Fitting a nanobody to an anti-sigma factor antagonist

How do you grip a protein surface where greasy side chains sit right beside charged and polar ones? That is the problem posed by this largely helical site on a bacterial anti-sigma factor antagonist. Covering the greasy parts pays, but any polar group that loses its water needs a new partner. Every structure and binding effect here is a computed estimate, and none has been measured.

The target: MAFNIESEIINNAAKLTLIGELDGGTAPLFKEKIEEVAQAEISKLVLMMDQLEYMSSAGLRILVFAKQKMGSGVEIFLVGTQEMVNDTIEQTGLHHSFHLVESYDFHS

The starting nanobody: EVQLVESGGGVVQPGGSLRLSCVASRITLSDEFMAWYRQTPGNQRDWLATIFNDDFIGYADSVKGRFTVSRDNAKNTVYLQMNSLRPEDTALYYCRDLDRGYWGQGTLVTVSS

Computed backbone of the complex, before any changes:
Amino acid sequence: MAFNIESEIINNAAKLTLIGELDGGTAPLFKEKIEEVAQAEISKLVLMMDQLEYMSSAGLRILVFAKQKMGSGVEIFLVGTQEMVNDTIEQTGLHHSFHLVESYDFHS
Amino acid sequence: EVQLVESGGGVVQPGGSLRLSCVASRITLSDEFMAWYRQTPGNQRDWLATIFNDDFIGYADSVKGRFTVSRDNAKNTVYLQMNSLRPEDTALYYCRDLDRGYWGQGTLVTVSS
């Protein structure tokens, strides 16, 4: 499955929708989107991951980059992670740095 | 082949300290995400700490403030400094290369009075 990532600013949140497979060849696209939305005045970064079927260590590296780039003033949500992707995140302890949730309400 | 070798385990009294080492062959650890785990018989391996880079190191609540991960690139080695050891820290300790998925064979730490 080809990787696709789209972004939208909703109130004080950046919504990034990740689709397909995130690996060493596609991680630069994810990084570019993180850099782009980091320029906006946001307090939340929301990664819609229910259509992300695979994530390699290259994807983990971009999650680490995002956490450090956004800083302590921005909460980061990983929404709807599939089992294999969730396992990848949890076995590193990285899930302690993010909010793993099933859904996110942009209009609250 | 790539090998991760843990060392530095042993028997210590409660309140004591040990420094574990994880040395890699055939890969350079300086850019790798490296983690420490421990396991008691009959249980899953428990995540303890991960070094993502020098400025991003995570610890499990059970060891935070007592255990410290560090890296010495010149020796291609990752360390786990364990202080204020407790009997419940008794376990087989593993390092893992998270980028490649390799595990070491483990080093035994026994904390008993």

Numbering runs sequentially along each chain, without an antibody scheme. Each trial makes one or more swaps in the best binder so far, the incumbent, and is judged against it.

In the starting model, the binder's Phe33, Phe52 and Phe56 surround the target's Val64. The binder's Tyr37, Trp47 and Thr50 hydrogen bond to the target's backbone at Gln91 and Thr92, while its Asp99 pairs with the target's Arg61.

Do F33Y, T50S, D55L and D99E together favor or disfavor binding? Result: they are predicted to disfavor it strongly. The model cannot place this binder reliably. The swaps alter a ring lying on the target's Leu60, Arg61 and Val64, a hydrogen bond donor to its Thr92, and the salt bridge partner of Arg61, so no single one can be blamed.

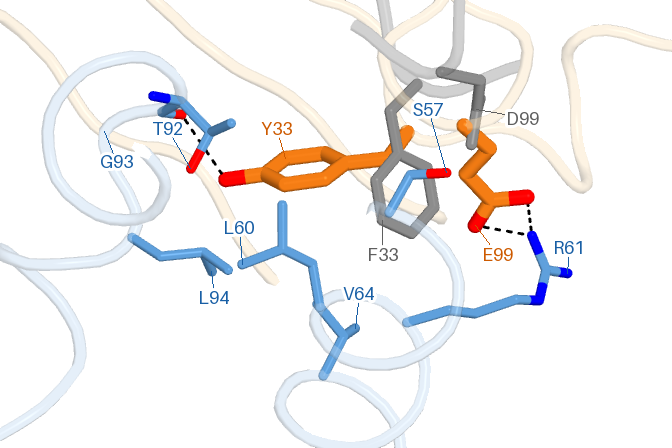
F33Y and D99E near the target's Leu60, Arg61 and Val64, with old side chains gray, new ones orange and target residues blue. Throughout, dashed lines are the polar contacts of just the one model drawn; only those that persist from model to model count as bonds in the text.

Is binding preserved, improved or reduced by D55R, F56Y, L98E and D99R? Result: greatly reduced, in the prediction. No dependable arrangement emerges. D99R puts a positive charge where an acid met the target's Arg61, making repulsion plausible, though the other swaps may contribute.

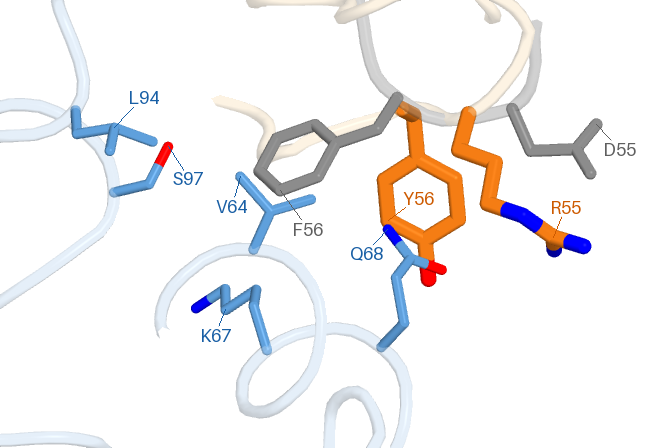
F56Y and D55R near the target's Val64, Lys67 and Gln68.

What's the verdict on L98W? Result: unfavorable, with weaker predicted binding. The binder's Leu98 in CDR3 rests against the target's Thr92. Tryptophan keeps that contact and also reaches the target's Leu60, so lost contact is not the explanation. The broad ring may simply fit less comfortably.

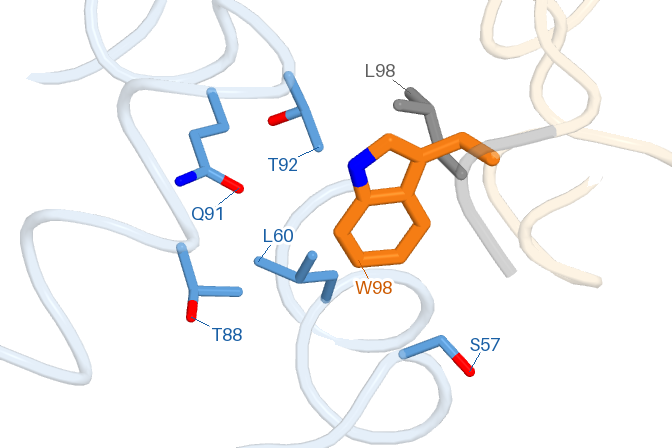
L98W beside the target's Leu60 and Thr92.

Is E32D harmful or helpful? Result: helpful, according to the model. This CDR1 acid only grazes the target's Arg61, before and after being shortened by one carbon. Elsewhere, the binder's Phe56 gains contact with the target's Ser97, but that also happened with L98W, so the improvement has no clear explanation. E32D joins the incumbent.

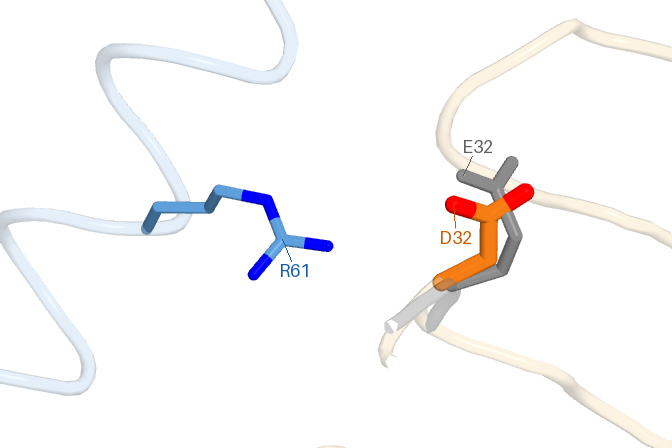
E32D near the target's Arg61.

What should we expect D31Y to do to binding? Result: probably weaken it a great deal. The binder's Asp31 makes a backbone hydrogen bond to the target's Arg61, and the variant has no trustworthy placement. Tyrosine has the same backbone atoms, so the cost may come from its bulk or from losing a negative charge near arginine.

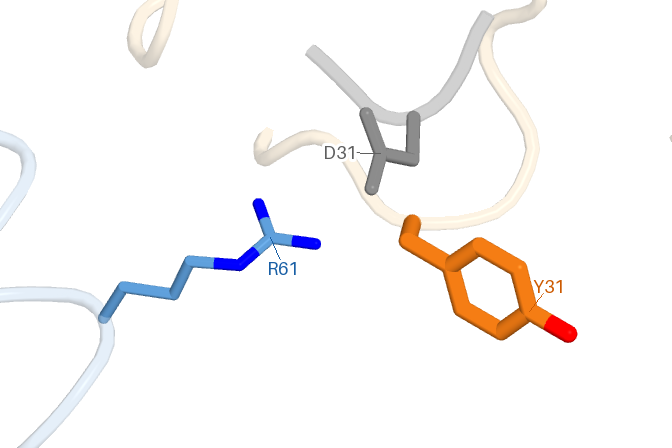
D31Y near the target's Arg61.

Do F52Y, D55H, L98I and D99N favor or disfavor binding? Result: the prediction strongly disfavors them. The binding geometry becomes uncertain. The set adds a hydroxyl to a ring touching the target's Val64, Thr92 and Leu94 and neutralizes the partner of its Arg61, but these effects cannot be separated.

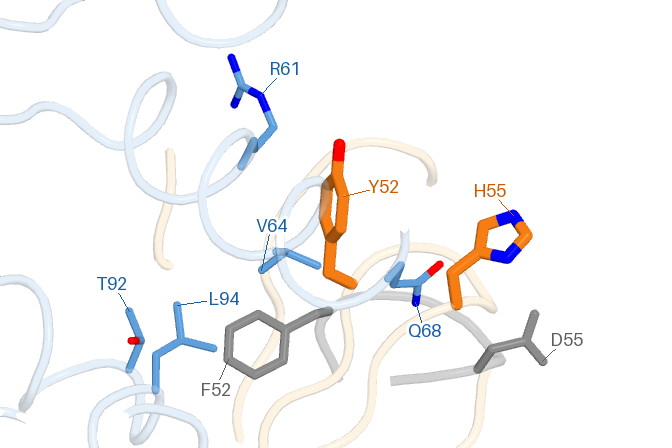
F52Y and D55H near the target's Val64, Gln68, Thr92 and Leu94.

Is binding preserved, improved or reduced by F52W? Result: sharply reduced, the model suggests. The binder's Phe52 in CDR2 covers the target's Val64 and Leu94, and with tryptophan no convincing complex forms. The larger ring is still hydrophobic, so the trouble may be its fit among the present neighbors.

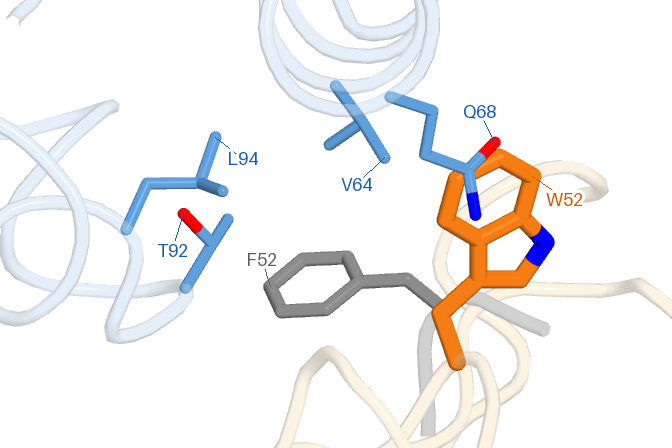
F52W near the target's Val64, Thr92 and Leu94.

What's the verdict on N53S? Result: unfavorable, as computed binding weakens. The binder's Asn53 hydrogen bonds to the target's Gln68, whereas serine hardly reaches it. A hydroxyl could make such a bond, but this small side chain apparently does not hold it in position.

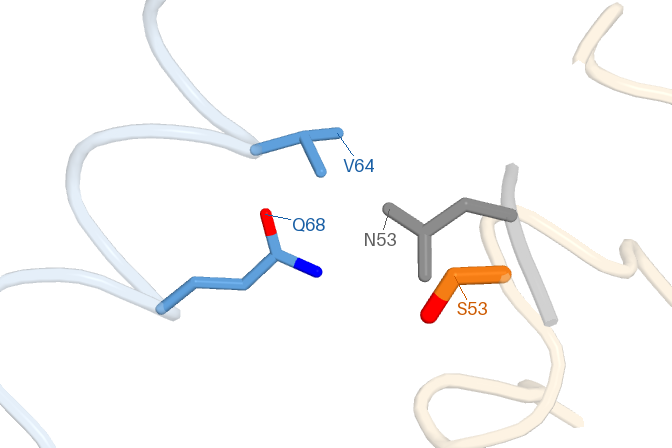
N53S near the target's Val64 and Gln68.

Is T50P harmful or helpful? Result: very harmful, by prediction. Proline lacks the hydroxyl that lets the binder's Thr50 bond to the backbone of the target's Thr92, and it constrains the chain. The binder shifts, gaining a hydrogen bond to the target's Ser57 but losing the one to Gln68, and both Phe52 and Phe56 come off the target's Leu94.

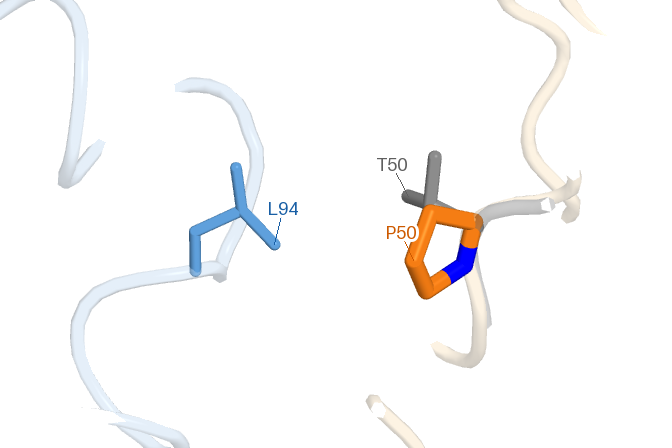
T50P near the target's Leu94.

What should we expect from D32W? Result: probably much weaker binding. Like aspartate, tryptophan only brushes the target's Arg61. The changes appear in CDR2, where Phe52 trades the target's Leu94 for Arg61 and Phe56 leaves its Lys67 and Gln68. A bulky residue here may disturb how the neighboring loop sits.

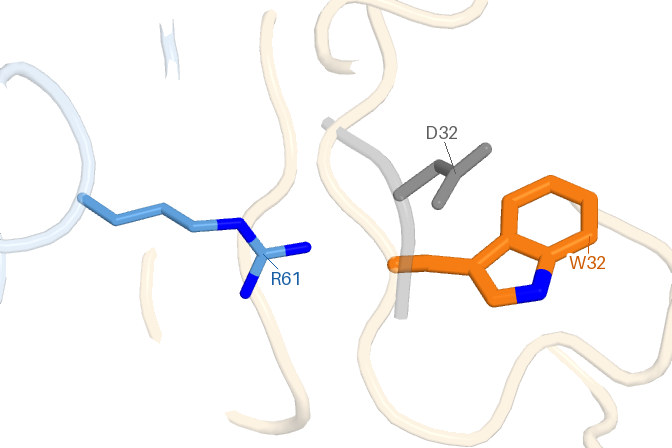
D32W near the target's Arg61.

Does L98E favor or disfavor binding? Result: it is expected to disfavor it heavily. Leucine's contact with the target's Thr92 gives way to a complex the model cannot settle. A likely reason is that glutamate would have to shed water against a neutral surface with no charge to compensate.

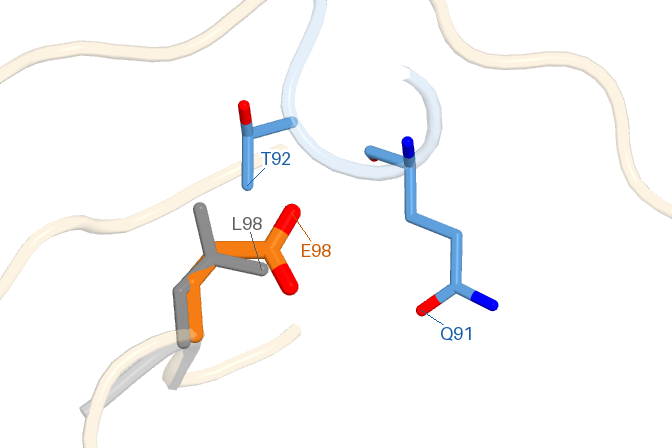
L98E near the target's Gln91 and Thr92.

Is binding preserved, improved or reduced by N53G? Result: predicted to be greatly reduced. The hydrogen bond to the target's Gln68 disappears, and the binder's Phe56 slips off the target's Leu94. Glycine fares worse than serine, perhaps because it also loosens the loop.

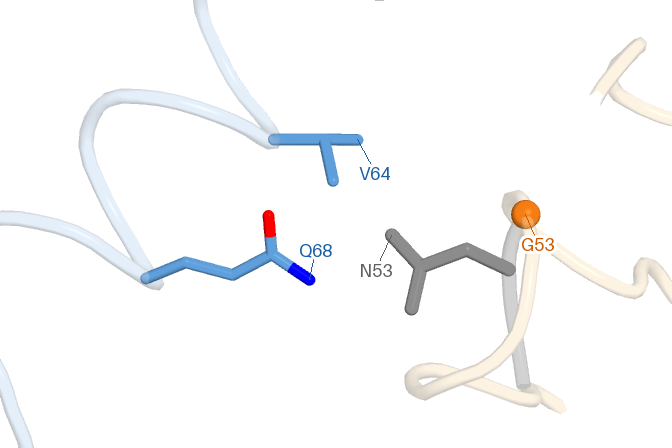
N53G near the target's Val64 and Gln68.

What's the verdict on G58N? Result: favorable, with stronger predicted binding. The binder's Gly58 in CDR2 has no lasting contact with the target. Asparagine lies against the target's His96 and hydrogen bonds to its Ser97 and the backbone of Gly93. An amide seems well suited to this polar edge, enough to outweigh Phe56 losing the target's Leu94. G58N is carried forward.

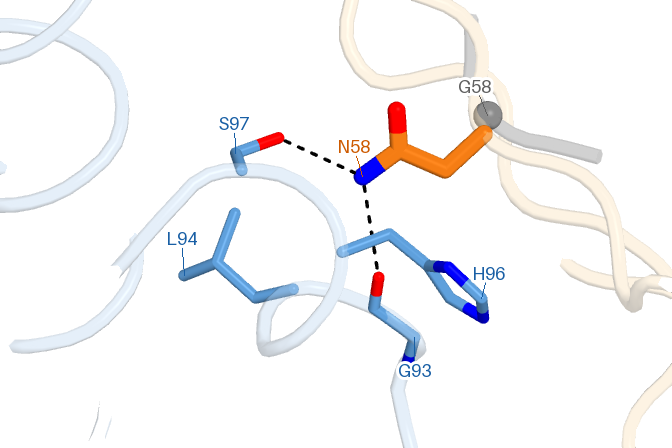
G58N beside the target's Gly93, His96 and Ser97.

Is N53T harmful or helpful? Result: neither, as far as the model can tell. Threonine keeps the hydrogen bond to the target's Gln68. Its branched shape may orient the hydroxyl better than serine's does. The incumbent retains Asn53.

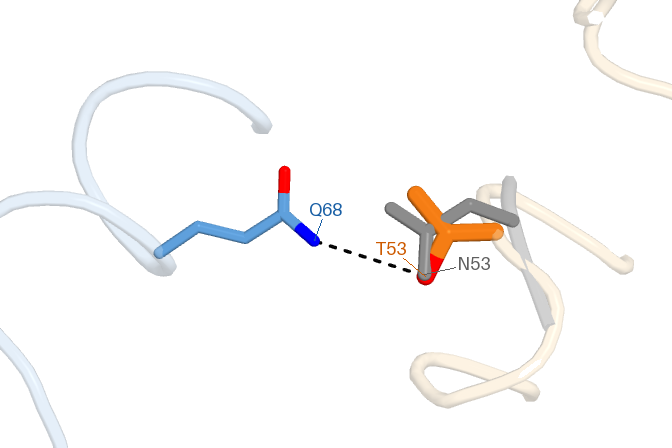
N53T beside the target's Gln68.

What should we expect from F33D, N53T, F56Y and L98H? Result: probably a large loss of binding. No reliable docking is found. N53T was neutral alone, which points toward the other swaps. Each makes a hydrophobic contact more polar, at the target's Val64 or Thr92, though their individual costs are unknown.

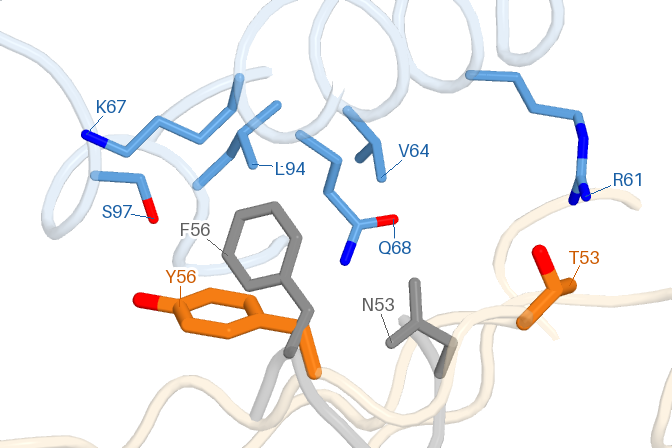
F56Y and N53T near the target's Val64, Lys67 and Gln68.

Does D99N favor or disfavor binding? Result: it strongly disfavors it in the model. The binder's Asp99 lies against the target's Arg61 and forms a salt bridge with it, while the asparagine variant finds no secure position. Since the two side chains have nearly the same shape, the charge is probably what matters.

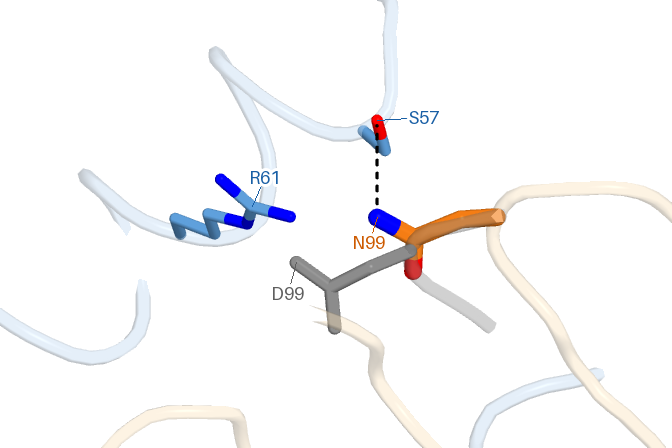
D99N near the target's Ser57 and Arg61.

Is binding preserved, improved or reduced by F52W, N53T, F56L and L98I? Result: improved, the model predicts. Trp52 covers the target's Val64 and Leu94 and adds Thr92. Leu56 touches only the target's Lys67, giving up Val64, Gln68 and Ser97. Thr53 and Ile98 maintain the contacts with the target's Gln68 and Thr92, while Asn58 loses its bond to the target's Gly93.

F52W did badly alone, so its surroundings evidently matter. The smaller Leu56 may make room for it, but Asn58 has also arrived since then, and no variant isolates the cause. All four swaps are kept.

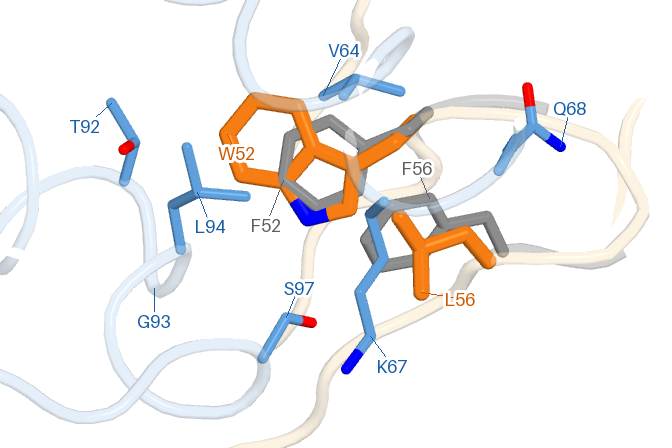
F56L and F52W beside the target's Val64, Lys67, Thr92 and Leu94.

This is the best design overall, carrying E32D, F52W, N53T, F56L, G58N and L98I. It has a confidently modelled interface and is predicted to bind far better than the starting nanobody.

The final sequence: EVQLVESGGGVVQPGGSLRLSCVASRITLSDDFMAWYRQTPGNQRDWLATIWTDDLINYADSVKGRFTVSRDNAKNTVYLQMNSLRPEDTALYYCRDIDRGYWGQGTLVTVSS

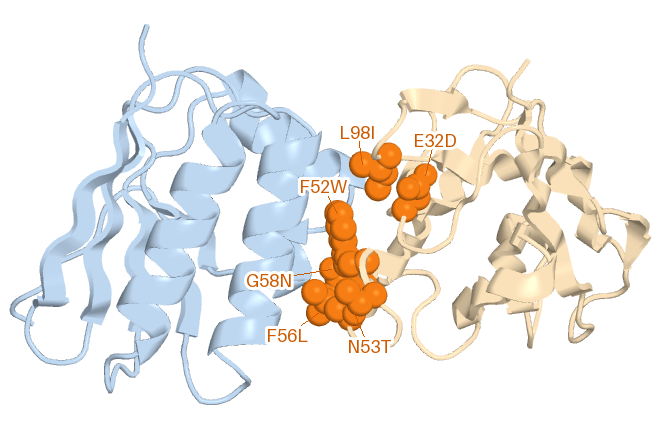
The final complex, with the target pale blue, the binder pale orange and side chains that differ from the start as orange spheres.

So what does this target want? The predictions favor aromatic cover for its Leu60, Val64 and Leu94, supplied by the binder's Phe33 and Trp52, with tryptophan succeeding only alongside other swaps, including Leu56. They favor leucine or isoleucine at binder position 98, against the target's Thr92, and acids near its Arg61. Asp99 matters clearly, and Asp31 also forms a salt bridge in the final model.

Around that core, the predictions favor well-placed hydrogen bonds: from the binder's Tyr37, Trp47 and Thr50 to the target's backbone at Gln91 and Thr92, from asparagine or threonine at 53 to its Gln68, and from Asn58 to its Ser97. On the binder, they argue against neutralizing Asp99, large rings at 31 or 32, glutamate or tryptophan at 98, proline at 50, and serine or glycine at 53.